Biochemist: The target is a bacterial WD40-like beta propeller repeat, possibly one domain of a larger protein, and the binder is a nanobody.

Target sequence: MSAAVNQGKYIAHPFVAPDESYLMWDAEKDGESTPDIYISFRQQDGSWGEAINMGDTINTPLYEQRPKVTPDGKYLFFWKGDVKTRDDGSRYVVGSPYWVDAKIIETLRPKE

Starting nanobody: QVKLQESGGGLVQPGESLTLSCAVSVRGSVIYRMGWYRQAPGKQREMVASILINGRTIYLDSVKGRFTVSRDNTKNTVKLQMNSLKPEDTAIYYCNAQVIQISGVESYWGQGTQVTVSS

Computed backbone of the complex, before any changes:
């Protein structure tokens, strides 16, 4: 424990809604092997709610990173990447953009 | 763990300038928002200036045009350039950082630095 460094944590690539009503990011949590996309919603008091995994429509065993919503609000884009290993043991990511209807965001919004 | 270290407060005359600085220590996370709040005696704490990860700035109306907030992503430092200081700017100034953690966004505060503008 004392000599070990926690190297699994990774939080990056935040996207904030234009009206600041939600915030998305990618993160590799403790015990997870790949980054997933998470969302938090702005509460009435101005604080951010608990992080919500955006679910299986978006998150898979692959890398899911760099969430963005188009300016018109219609589409949620993200990178989905597969990690490859070269013969010398070095690693690289082969990824592509994916998109879904941004209405998925409202299905995750907590009711209060 | 997240630690905030403020500096740059002091006593000045009206019309003078000060620069506040705050260094934020964080590992494996992203600082979504950095900024400055202030609290004068008998008053509620109020947001003075903040700067988001995307560079957007927000200012209290009474300081707009006189104060400038900036951040240095290499050092995780936020600065507040305070020009044309007035006696009503006298307060304890607090650094604030909103950090994305595993459980969500968490807010962290410095201990505060006193700014006094003599009347």

Where is the site?

Structural biologist: It spans strands carrying the target's Ile11, Leu23 and Trp25, and loops carrying Lys9, Pro14, Val16, Glu20 and Trp48. The structures and binding effects we discuss are all computed, not measured. Numbering runs sequentially along each chain, without an antibody scheme. Each trial is compared with the best design so far, the parent sequence.

Biochemist: The first trial is R33K, in CDR1. What does the arginine touch?

Structural biologist: It forms a salt bridge with the target's Glu20, close to the like charge of the target's Arg42. With lysine, the design ranks about the same. The bridge survives, so either positive side chain seems to serve. The parent sequence keeps arginine.

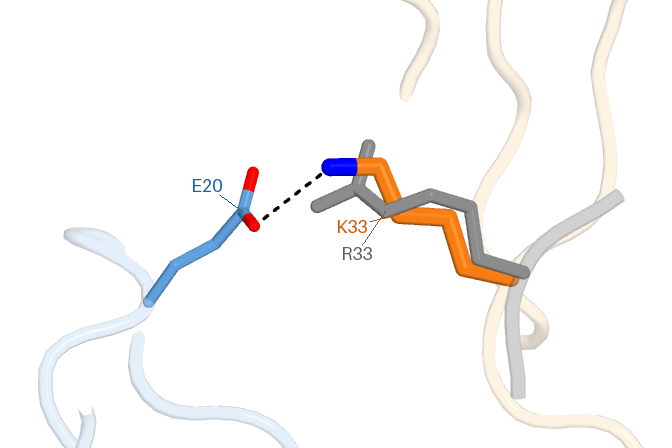
R33K beside Glu20, with the old side chain gray, the new one orange and target residues blue. Here and below, any dashes link polar atoms that lie close in one sampled model; the discussion ignores those that don't recur across predictions.

Biochemist: What about I100V, in CDR3?

Structural biologist: The binder's Ile100 rests against the target's Ile11, Leu23 and Trp25. The mutant ranks far lower, and no reliable bound arrangement emerges. Valine is only one carbon smaller, which suggests that this hydrophobic patch needs a close fit.

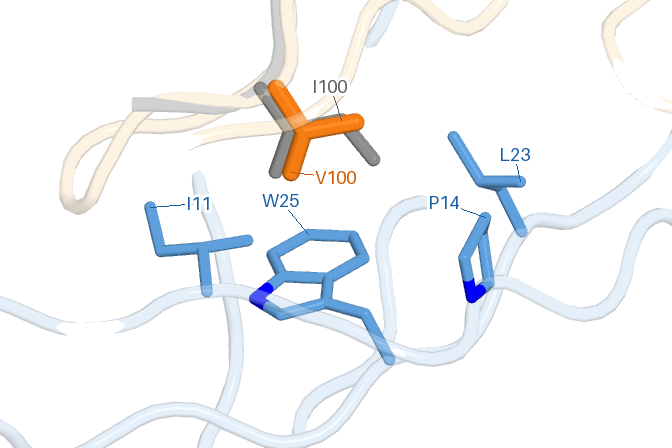
I100V with the target's Ile11, Pro14, Leu23 and Trp25.

Biochemist: And G104R, in the same loop?

Structural biologist: The binder's Gly104 only grazes the target's Ala51. Here the modelled interface deteriorates, although arginine makes a salt bridge with the target's Glu50. The loop may depend on backbone angles that come easily only to glycine.

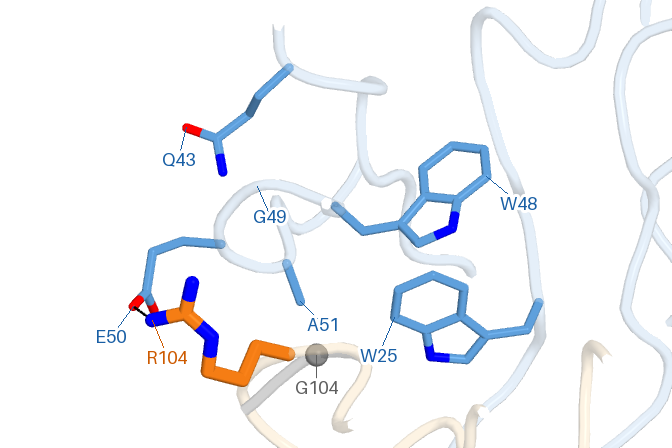
G104R near the target's Trp48, Glu50 and Ala51.

Biochemist: How does N54V fare, in CDR2?

Structural biologist: The binder's Asn54 makes scant contact with the target's Val16. The mutant ranks higher and becomes the parent sequence. Valine nestles against Val16, and a compact nonpolar group probably suits that neighbor better than an amide does.

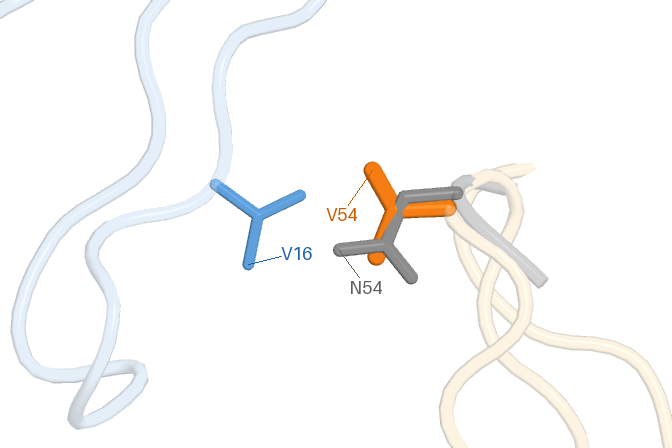
N54V beside the target's Val16.

Biochemist: What happens with I102D, in CDR3?

Structural biologist: The binder's Ile102 lies against the target's Lys9, Ile11 and Lys29. This design ranks lower. Aspartate still touches Lys9, forms a salt bridge with it and has a backbone hydrogen bond to Lys29, but loses Ile11. Lysines have long hydrocarbon stems, and covering those along with Ile11 may matter more than pairing charges.

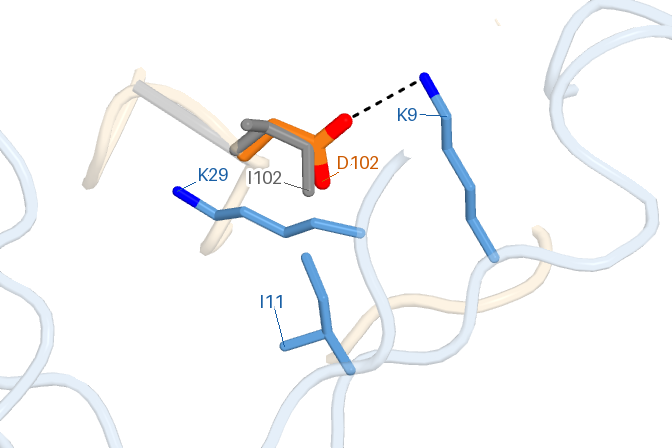
I102D among the target's Lys9, Ile11 and Lys29.

Biochemist: And V105L?

Structural biologist: The binder's Val105, also in CDR3, leans on the target's Trp48. The modelled interface improves, so leucine joins the parent sequence. It keeps Trp48 and also reaches the target's Leu23 and Trp25, probably burying more of the hydrophobic surface.

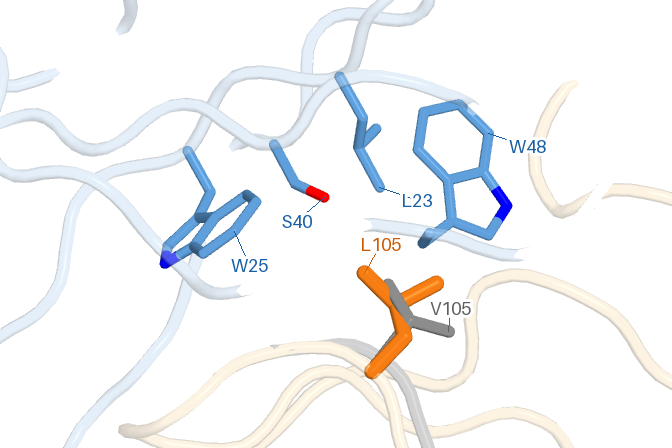
V105L with the target's Leu23, Trp25, Ser40 and Trp48.

Biochemist: What does G104I do?

Structural biologist: It replaces the binder glycine that brushes the target's Ala51. The design ranks far lower, with no dependable model of the complex. Isoleucine branches close to the backbone and restricts it, so this result, like the arginine one, fits a loop that needs glycine's freedom.

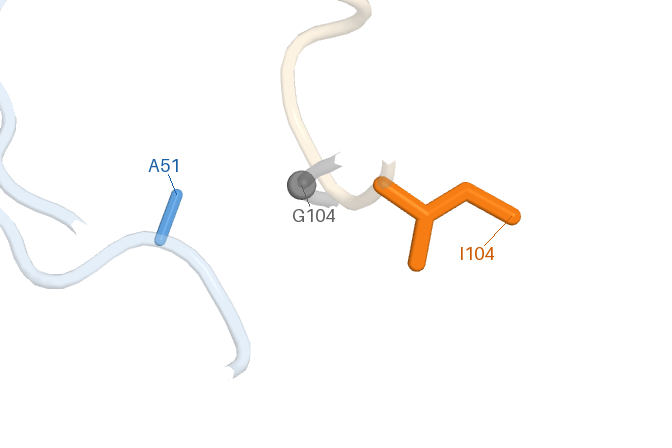
G104I near the target's Ala51.

Biochemist: Now V30L, in CDR1?

Structural biologist: In the current parent sequence, Val30 sits against the target's Pro14. The modelled interface deteriorates sharply. Leucine touches the target's Ile11 and Ala12 as well as Pro14, and the binder's Arg56 gains a hydrogen bond to the target's Ala17 backbone. However, the binder's Gln101 loses its hydrogen bond to the target's Lys9, and its Ile102 leaves Ile11. The longer side chain may be nudging CDR3 out of place.

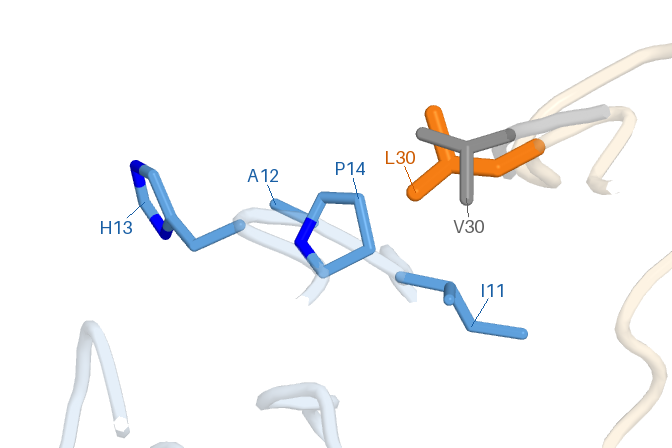
V30L alongside the target's Ile11, Ala12, His13 and Pro14.

Biochemist: How about L52N, in CDR2?

Structural biologist: The binder's Leu52 presses against the target's Glu20. The mutant ranks higher and takes over as the parent sequence. Asparagine hardly touches Glu20, so no new contact explains the gain. Perhaps removing a greasy group from beside the carboxylate leaves that charge better solvated.

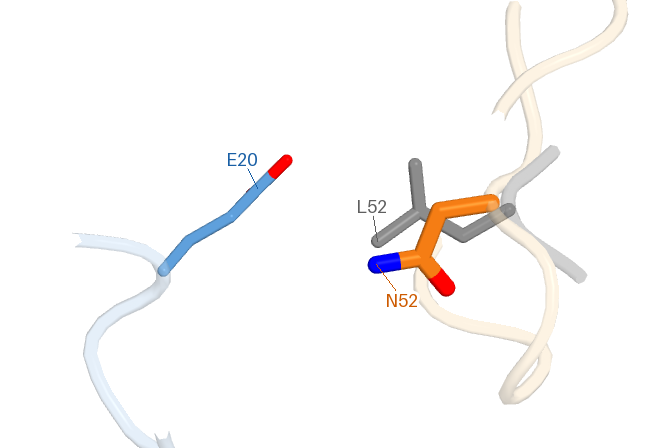
L52N beside the target's Glu20.

Biochemist: What of I102K?

Structural biologist: That replaces the binder isoleucine lying across the target's Lys9, Ile11 and Lys29. The modelled interface deteriorates. Lysine trades those contacts for a salt bridge with the target's Asp30, and the binder's Leu105 loses the target's Trp25. With either charge tried here, a salt bridge seems a poor exchange for nonpolar packing.

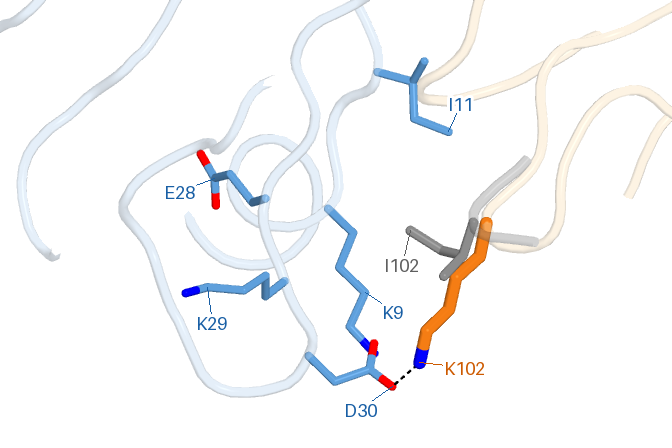
I102K with the target's Lys9, Ile11, Lys29 and Asp30.

Biochemist: And S29L, in CDR1?

Structural biologist: The binder's Ser29 touches the target's Ile11. Leucine ranks lower. It touches the same residue, so the contacts do not explain the drop; possibly it adds hydrophobic surface that stays exposed.

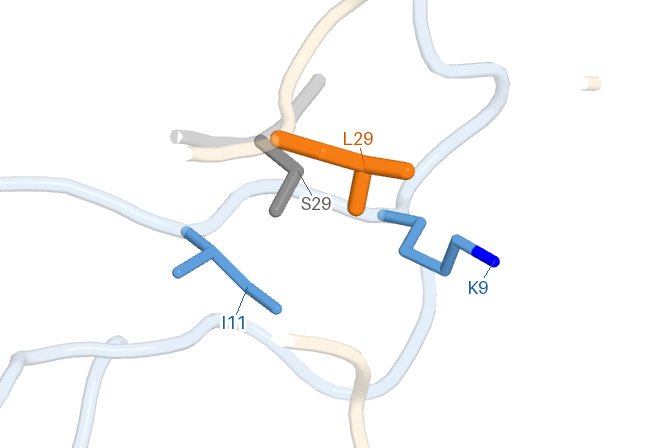
S29L near the target's Lys9 and Ile11.

Biochemist: What follows from V54Y?

Structural biologist: The binder's Val54 rests on the target's Val16. With tyrosine, the design ranks lower, even though it keeps that contact and adds a hydrogen bond to the target's Pro14 backbone. Taken with asparagine, this suggests a preference for something both small and nonpolar.

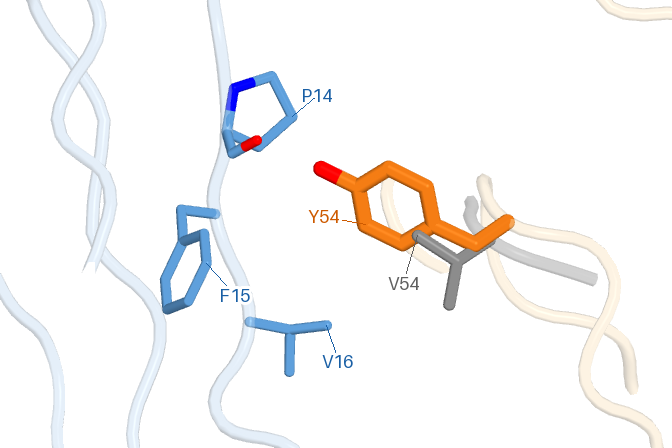
V54Y with the target's Pro14, Phe15 and Val16.

Biochemist: And Q101Y, in CDR3?

Structural biologist: The binder's Gln101 hydrogen-bonds to the target's Lys9. The modelled interface deteriorates greatly. Tyrosine gives up that bond and merely skims the target's Ile11 and Trp25, while the binder's Ile102 also loses Lys9. The glutamine probably helps hold this stretch of loop against the target.

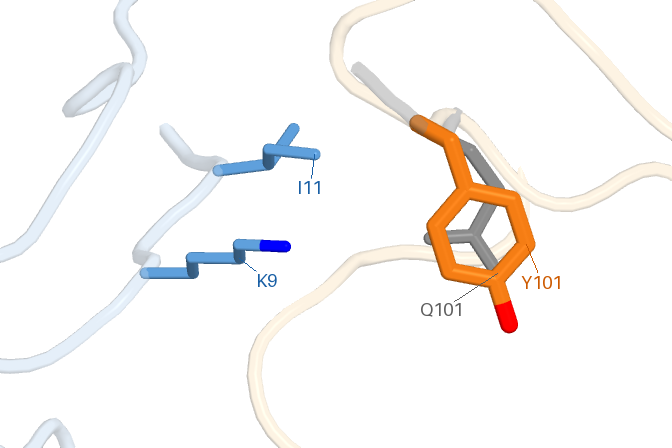
Q101Y near the target's Lys9 and Ile11.

Biochemist: How does I100Y compare?

Structural biologist: The binder's Ile100 covers the target's Ile11, Leu23 and Trp25. Tyrosine ranks far lower. It keeps those neighbors and adds the target's Pro14, and the binder's Arg56 gains packing and a salt bridge with the target's Glu20. But the binder's Tyr32, Ile102 and Leu105 lose their packing against Glu20, Lys9 and Trp25, respectively. The ring appears too bulky for this spot, as valine appears too small.

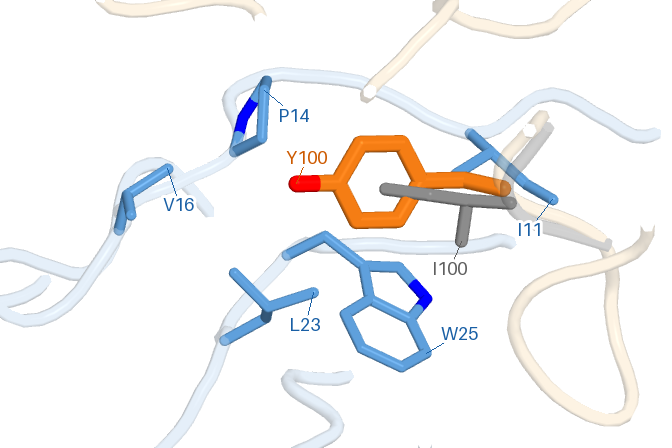
I100Y with the target's Ile11, Pro14, Leu23 and Trp25.

Biochemist: What about S29Y?

Structural biologist: Again the binder's serine starts against the target's Ile11, and the modelled interface deteriorates. Tyrosine touches the target's Tyr10 as well as Ile11, and the binder's Gly28 gains a backbone-to-backbone hydrogen bond with Tyr10, while its Ile102 loses the target's Lys9. As with leucine, a large hydrophobic group may be poorly buried here, though the contacts leave the cause unclear.

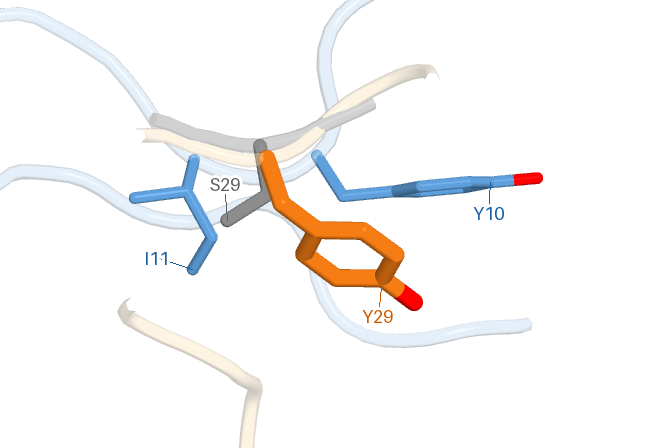
S29Y beside the target's Tyr10 and Ile11.

Biochemist: And Y32L, in CDR1?

Structural biologist: The binder's Tyr32 contacts the target's Val16, Glu20, Leu23 and Trp48, and hydrogen-bonds to Glu20. The mutant ranks far lower, and its placement on the target is uncertain. Leucine has neither the broad ring nor the hydroxyl, and this trial cannot separate their contributions.

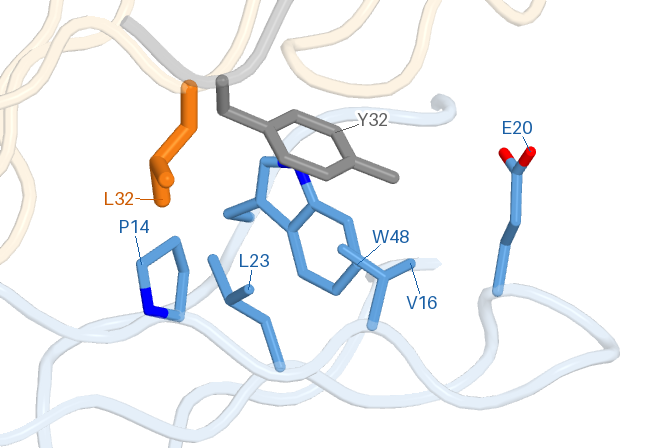
Y32L among the target's Val16, Glu20, Leu23 and Trp48.

Biochemist: What does S29R do?

Structural biologist: It replaces that same binder serine beside the target's Ile11. The ranking is essentially unchanged, and the parent sequence keeps serine. Arginine touches Ile11, while the binder's Ile102 loses the target's Lys9, as it does with tyrosine. Neither that loss nor size alone, then, explains the results at this position. It may simply prefer side chains that are comfortable in water.

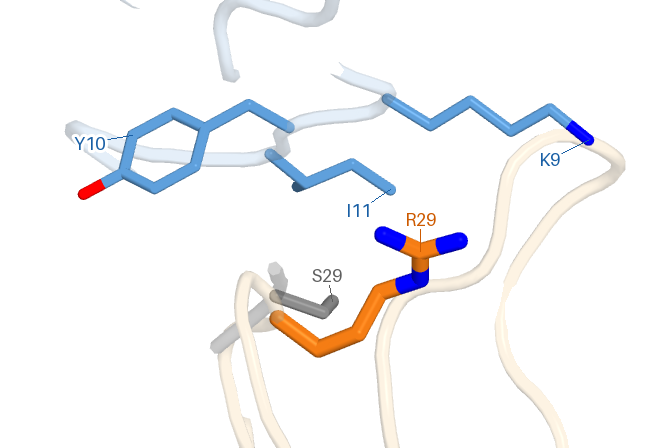
S29R with the target's Lys9, Tyr10 and Ile11.

Biochemist: Which design is best overall?

Structural biologist: The one carrying L52N+N54V+V105L. It ranks far higher than the starting nanobody, and its interface is predicted with confidence.

Final nanobody: QVKLQESGGGLVQPGESLTLSCAVSVRGSVIYRMGWYRQAPGKQREMVASINIVGRTIYLDSVKGRFTVSRDNTKNTVKLQMNSLKPEDTAIYYCNAQVIQISGLESYWGQGTQVTVSS

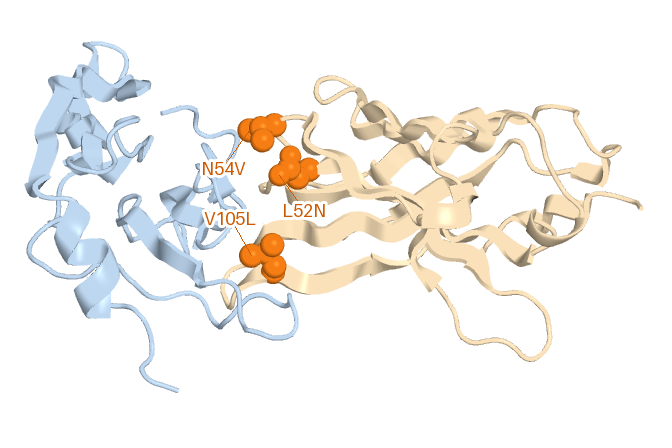
The final complex, with the target pale blue, the binder pale orange and the side chains of L52N+N54V+V105L as orange spheres.

Biochemist: So what does this target want from a binder?

Structural biologist: The predictions favor closely fitted side chains over its hydrophobic surface. On the binder, that means Ile100 against Ile11, Leu23 and Trp25, Leu105 reaching Leu23, Trp25 and Trp48, and Ile102 across Ile11 and the lysines beside it. Compact valines at binder positions 30 and 54 suit the target's Pro14 and Val16. The binder's Tyr32 links the hydrophobic surface to the target's Glu20, which also pairs with a positive side chain at position 33 and seems to prefer a small polar neighbor at 52. The binder's Gln101 supplies a hydrogen bond to the target's Lys9, and glycine is favored at 104.

The predictions weigh against shrinking or enlarging the binder's Ile100, replacing its Tyr32 or Gln101, adding bulk at 30, 54 or 104, placing a charge at 102, and putting large hydrophobic groups at 29. In these models, an extra salt bridge or hydrogen bond does not make up for a poorer fit.